# Minibinder variants against a Chloracidobacterium epimerase

The target was a nucleoside-diphosphate-sugar epimerase from Chloracidobacterium, possibly a single domain of it. The site comprised a β-strand near its C-terminus, a neighboring helix and the surrounding loops. All structures and rankings here were computed, and none was measured in a laboratory.

Target sequence: MKQTWLVTGGTGYLGVHVAAALGATVAGRRQGLGLFTPALAEALAHHQVIVHLAAHVAKAPEAAADCFEVNSDGTRWLCAQLTEQHVLLLASTKDVYGAHADHYPAVPESCPTTLRGQNAYAWSKWLAEEYARFYASQRGFRLCVLRLSTMFAPPTPGNPGGLVSRFADAIRRGQPLTLRWQGRQVRDVLPVTELVRVLRACAALSDAHDTFNETFNIGGGPDYAYSLVELAQRIGRACGRTPVLHLTDVEPAPDDQRHYVSDLSKAGARLGWKPDFDVEAVLKWA

Starting 65-residue binder: MMRFQFGGMTIEADTESDMEHFLAILQEELVKGIEAGDDSPELKEYARDLAKLMADYKKWVEENH

Folding the sequences together gives this model.
Amino acid sequence: MKQTWLVTGGTGYLGVHVAAALGATVAGRRQGLGLFTPALAEALAHHQVIVHLAAHVAKAPEAAADCFEVNSDGTRWLCAQLTEQHVLLLASTKDVYGAHADHYPAVPESCPTTLRGQNAYAWSKWLAEEYARFYASQRGFRLCVLRLSTMFAPPTPGNPGGLVSRFADAIRRGQPLTLRWQGRQVRDVLPVTELVRVLRACAALSDAHDTFNETFNIGGGPDYAYSLVELAQRIGRACGRTPVLHLTDVEPAPDDQRHYVSDLSKAGARLGWKPDFDVEAVLKWA
Amino acid sequence: MMRFQFGGMTIEADTESDMEHFLAILQEELVKGIEAGDDSPELKEYARDLAKLMADYKKWVEENH
Repeated sequence: MKQTWLVTGGTGYLGVHVAAALGATVAGRRQGLGLFTPALAEALAHHQVIVHLAAHVAKAPEAAADCFEVNSDGTRWLCAQLTEQHVLLLASTKDVYGAHADHYPAVPESCPTTLRGQNAYAWSKWLAEEYARFYASQRGFRLCVLRLSTMFAPPTPGNPGGLVSRFADAIRRGQPLTLRWQGRQVRDVLPVTELVRVLRACAALSDAHDTFNETFNIGGGPDYAYSLVELAQRIGRACGRTPVLHLTDVEPAPDDQRHYVSDLSKAGARLGWKPDFDVEAVLKWA
Repeated sequence: MMRFQFGGMTIEADTESDMEHFLAILQEELVKGIEAGDDSPELKEYARDLAKLMADYKKWVEENH
């Protein structure tokens, strides 16, 4: 079976690596294939598997309108272009669970997504999921929603990364990291190379069915879950640098999950995928 | 500001309360490991690092009181 791949956000932090690994068509503004354009609509008609990574990732309250326009409206527009010949692999986020996640040692897909501390970014991604579910029912495309935990990738100039990237950059520069809550927050981490394996598995599973509409938590799981202090320590060892941690009792922001570890049972059972990587080897390139 | 070495890292804290809270967290993690039956070289190194940090902090407090 031959699949043709298109990656929205394919020049972004994760997307550049995902698109390269998949041999995918890169969709972005520089290619003239931005969201809401006729050119992207035309390109979508010529590809079978659509990886939707394009998003506005900003937590500041003033970014709310941009989050809803890009993440929610952009996903709605994209879904309206798709047909039963398509597979949509939608990048969502663990943040849709809000503070409900704090009640679980490992968060299952059955965790509620009702309003409890989610910021505008989280809400915009939740709306994106709901639009995608609606349009899949109306237009017949197969859908896989991936609620990504803390992802990391090799740095690319001009593409700010997330938690792992910011820690690695600060540690390499000898800059102190100020950690709220004594660095007790926990995150499970997953390298982009594992995300590529998940995307291939989702496409293969979706192709084997006439209909498909599934949501998966995707992350490092319990075996790759670390406090922020332990994460910094591991990055320091990988880089050969001594992290400088400035620890405070200041509480995490209200919209910042205190503990998030993915329960990967569903991904294991349905995709046959379990994360398997050498943490310090991959952190060397973070 | 006080500054100490722990586990290959430099730890900074503005107040004794912040530092004492961090020490309590590290002690809780050590106890969890011991109670889980962990006798790995990694946990033993953690225990040594914590013991040194506690001693260094105690000395700092004595010198600053």

In the starting model, the binder's second strand paired with the target strand, with backbone hydrogen bonds from binder T10 and E12 to target P243, L245 and L247. Binder M9, I11 and F22 covered a hydrophobic patch formed by target V229, L245 and L247, while the binder's first helix faced target loop residues Q182, R184 and D249. Each variant was made from, and compared with, the best design so far, called the parent sequence.

## 1. E12S+D14L

E12S+D14L ranked far worse than the starting parent sequence. Binder E12 had lain against target V244 and H246, and both it and the loop residue D14 had hydrogen-bonded to that histidine. The variant had no reliable placement on the target. Serine's short reach and leucine's nonpolar side chain were both plausible causes.

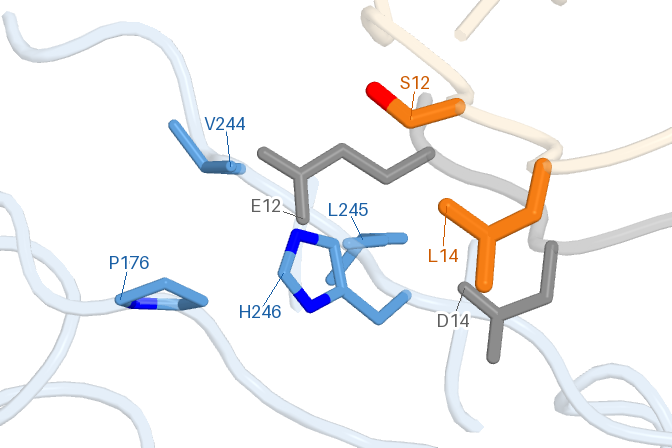
E12S+D14L near target P176, V244, L245 and H246, with old side chains in gray, new ones in orange and target residues in blue. Throughout, dashed lines are the polar contacts of just the one model drawn; the discussion ignores those that don't recur across predictions.

## 2. D18F+F22V

D18F+F22V, both in the binder's first helix, was strongly disfavored by the calculation. D18 had hydrogen-bonded to target Q182 and D249, and F22 had rested on target V229 and L247. No dependable complex emerged. A ring may have crowded the polar loops, or valine may have covered too little of the hydrophobic patch.

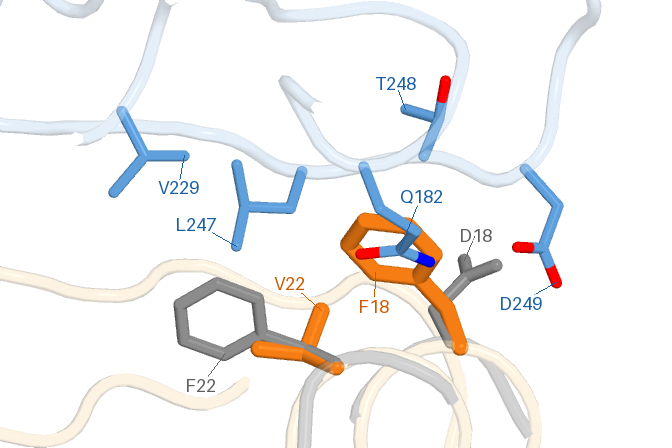
D18F+F22V overlaid on the parent's pose, with target Q182, V229, L247, T248 and D249.

## 3. A13G+S17T

With A13G+S17T, the binder ranked far worse. A13, in its second strand, had only grazed target L247, as had helical S17 with target D249. Such light contacts did not explain why the docking became uncertain, although glycine can loosen a strand and threonine is a poor helix former.

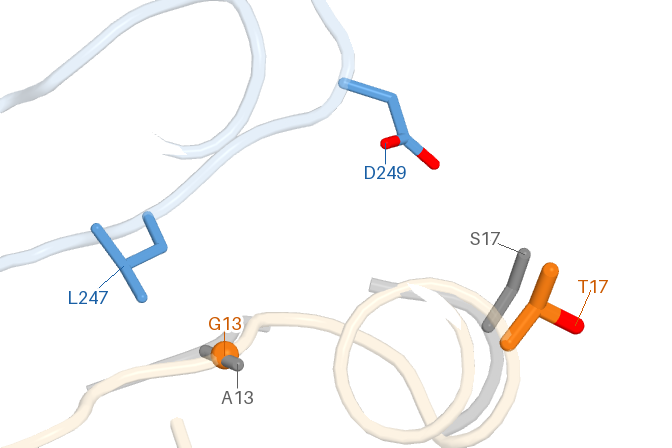
A13G+S17T superimposed on the parent's pose, beside target L247 and D249.

## 4. D18K+H21Q

The helix mutations D18K+H21Q ranked far worse. Binder D18 had sat close to the like charge of target D249, while binder H21 had leaned on target Q182 and hydrogen-bonded to D249. Lysine offered a complementary charge, yet the model could not place the variant with confidence. Its length or the loss of the histidine ring may have outweighed any attraction.

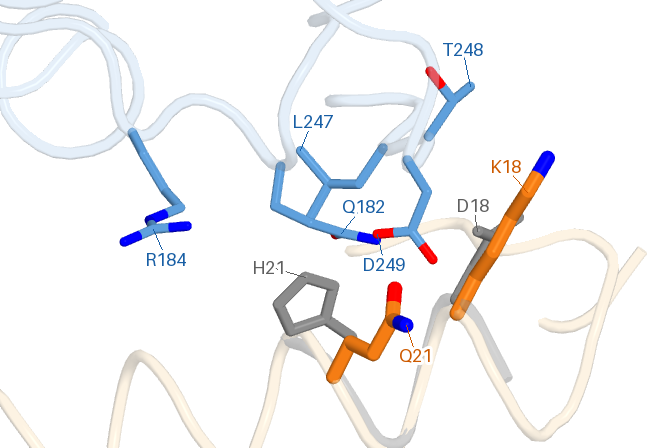
D18K+H21Q on the parent's pose, with target Q182, R184, L247, T248 and D249.

## 5. A13Y+D18H

A13Y+D18H was heavily disfavored. It put one ring where binder A13 had brushed target L247, and another where binder D18 had bridged target Q182 and D249. Crowding seemed plausible, but without a trustworthy pose neither ring could be singled out.

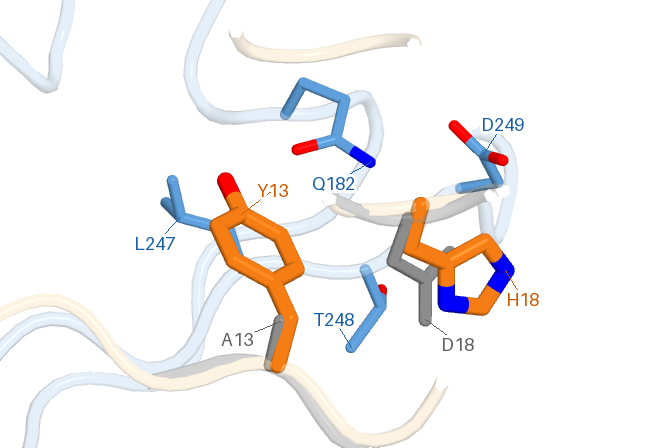
A13Y+D18H overlaid on the parent's pose, with target Q182, L247, T248 and D249.

## 6. D18W

D18W, on its own, ranked far worse. Tryptophan removed the binder's negative charge near target D249, along with the carboxylate that had bonded to that residue's backbone, and left no well-defined complex. Removing the like charge was therefore not sufficient, and the indole was probably too large for this spot.

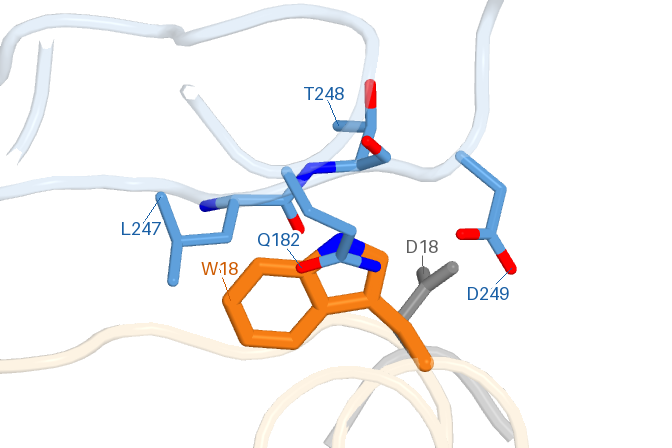
D18W placed on the parent's pose, among target Q182, L247, T248 and D249.

## 7. E12A+F22H

E12A+F22H ranked about level with the parent sequence and was not carried forward. Binder E12 had engaged the target strand, and F22 had covered target V229 and L247. The variant adopted a different pose, in which neither A12 nor H22 made a persistent contact. The tie thus did not show that the original interface could spare these side chains.

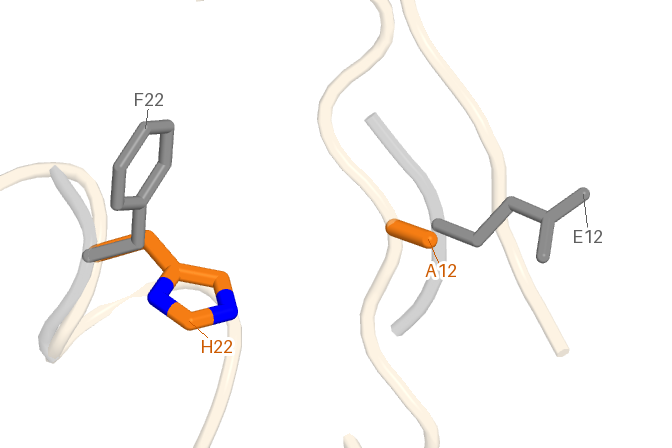
E12A+F22H with the old binder overlaid on the new pose, and no target residue near enough to draw.

## 8. G8W+I11F

G8W+I11F ranked far below the parent sequence. Binder G8, in a loop, had skimmed target T242 and P243, and I11, in the paired strand, had nestled against target L245 and L247. The variant found no convincing position. Tryptophan may have strained the turn, or phenylalanine may have overfilled the space over the two leucines.

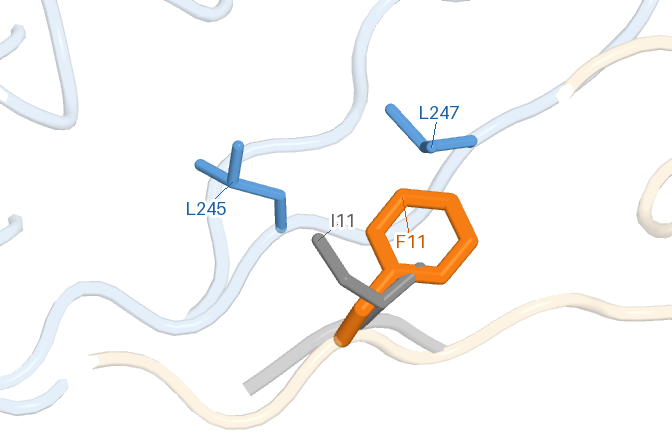
I11F overlaid on the parent's pose, against target L245 and L247.

## 9. D18T

D18T ranked far better and became the parent sequence. Binder D18 had bonded through its backbone to target Q182, and to the backbone of target D249, with the two acids close together. T18 instead packed against target L247, T248 and D249 and still hydrogen-bonded to D249. Elsewhere, binder M9 gained contact with target V229, and binder S17 gained a hydrogen bond to D249.

Threonine probably suited this junction of strand and loop because it is small and neutral, with a methyl group for packing and a hydroxyl for hydrogen bonding. It could relieve the repulsion without the bulk of the earlier replacements.

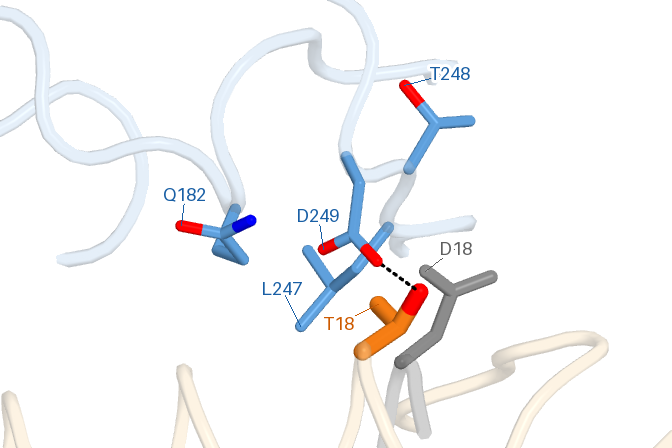
D18T with target Q182, L247, T248 and D249.

## 10. D14Y

D14Y was strongly disfavored relative to the new parent sequence. The binder's loop aspartate had hydrogen-bonded to target H246, and with tyrosine there the binding mode was unresolved. A short carboxylate likely met the histidine in a way that a long aromatic side chain could not.

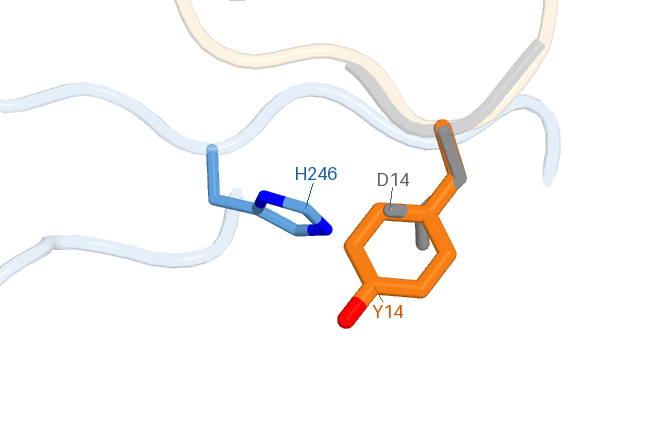
D14Y superimposed on the parent's pose, next to target H246.

## 11. T18Y

The T18Y variant ranked far worse. Binder T18 had fitted against target L247, T248 and D249, whereas tyrosine gave no credible docking despite also carrying a hydroxyl. Together with D18W, this suggested that the position had little room to spare.

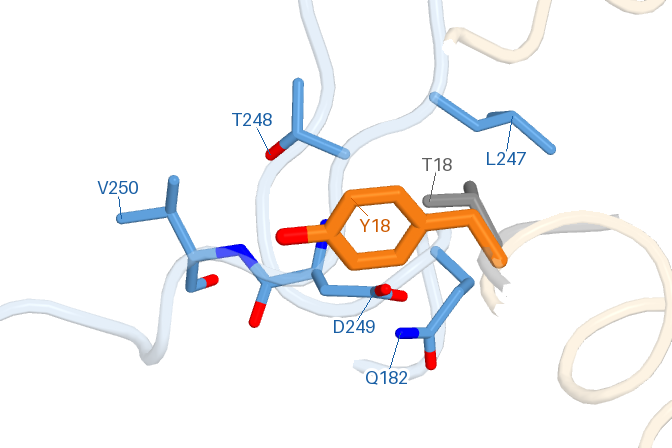
T18Y on the parent's pose, with target Q182, L247, T248, D249 and V250.

## 12. E12W+D14R

E12W+D14R was sharply disfavored by the calculation. Both of the binder acids that had hydrogen-bonded to target H246 were replaced, one by a large ring and the other by a positive charge, and the placement became unreliable. As with E12S+D14L, the result was consistent with that histidine preferring acidic neighbors, though the two mutations were not separated.

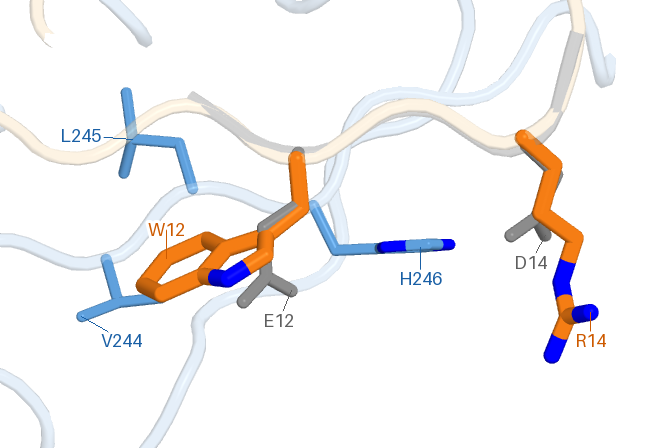
E12W+D14R overlaid on the parent's pose, with target V244, L245 and H246.

## 13. A13R

With A13R alone, the binder ranked far worse. Its A13 had made only glancing contact with target H246 and L247, and the arginine variant yielded no secure pose. Alanine may have mattered by fitting a tight space, where a long, charged side chain would disturb the interface or the binder's own fold.

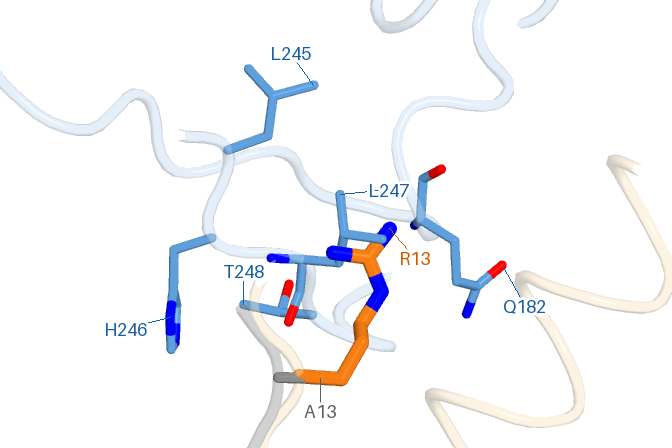
A13R placed on the parent's pose, with target Q182, L245, H246, L247 and T248.

## 14. D14N

D14N ranked worse than the parent sequence. Binder D14 had hydrogen-bonded to target H246, while N14 merely brushed it. Since the two side chains are nearly the same size, the carboxylate was probably the better partner for the histidine.

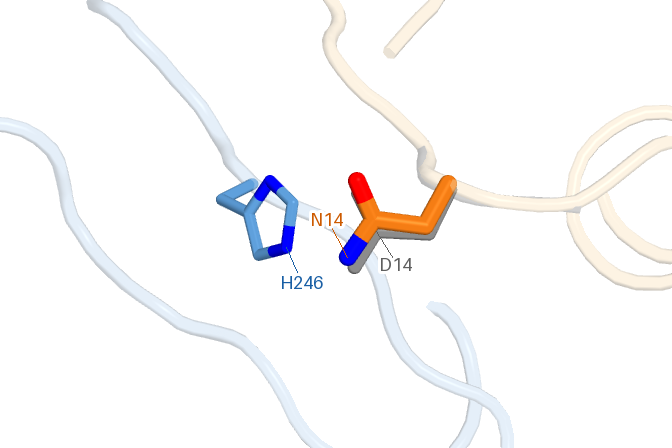
D14N beside target H246.

## 15. Q5N+M54Q

Q5N+M54Q ranked better, and both mutations joined D18T in the parent sequence. Q5, in the binder's first strand, had just reached target T242, and N5 made no lasting contact. Position 54, in the binder's second helix, had no consistent target contact before or after. The contacts did not explain the gain, and neither mutation was tested alone.

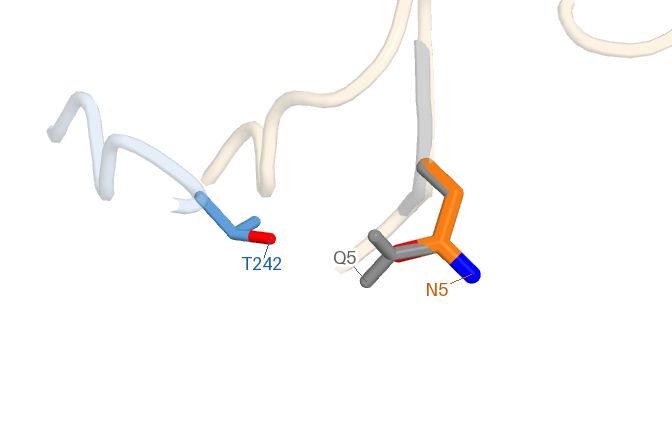
Q5N with target T242.

## 16. T10I+D14N

T10I+D14N left the ranking essentially unchanged, and the parent sequence was retained. Binder I10 kept threonine's backbone hydrogen bonds to target P243 and L245 and its contact with V244, and also reached target T242. Binder N14 again lacked the hydrogen bond to target H246. The added packing may have offset that loss, but T10I was not isolated, and the parent sequence had changed since D14N was tried alone.

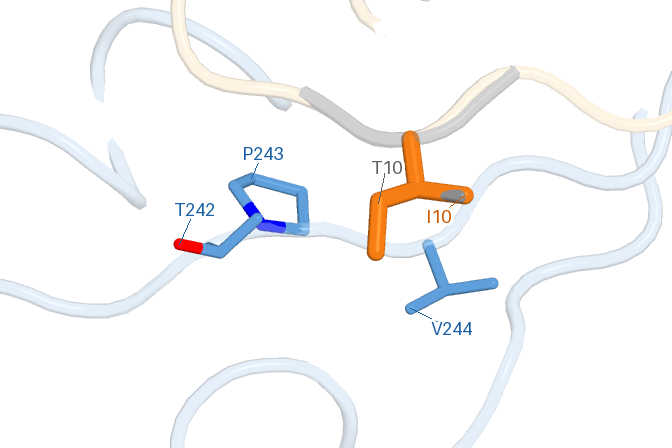
T10I with target T242, P243 and V244.

## The best design and what the target wants

The best design carried Q5N+D18T+M54Q. It ranked far better than the start, and its interface was confidently predicted.

Final sequence: MMRFNFGGMTIEADTESTMEHFLAILQEELVKGIEAGDDSPELKEYARDLAKLQADYKKWVEENH

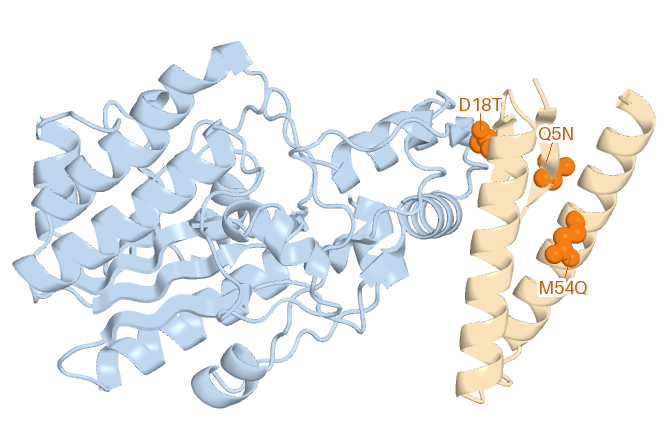
The whole final complex, with the target in pale blue, the binder in pale orange and side chains that differ from the start as orange spheres.

The predictions favored a binder strand paired through positions 10 and 12 with the backbone of target P243, L245 and L247, with hydrophobic M9, I11 and F22 covering target V229, L245 and L247. The case for those three side chains rested mainly on their contacts, since none was mutated alone. The clearest preference was at binder position 18, for a small, neutral threonine that joined S17 and H21 in hydrogen-bonding to target D249. At binder position 14, facing target H246, aspartate was favored over asparagine and, by a wide margin, over tyrosine. Alanine was best left in place at position 13.

The changes to avoid, according to the calculation, were large side chains at binder positions 13, 14 and 18, and replacement of both acids beside target H246.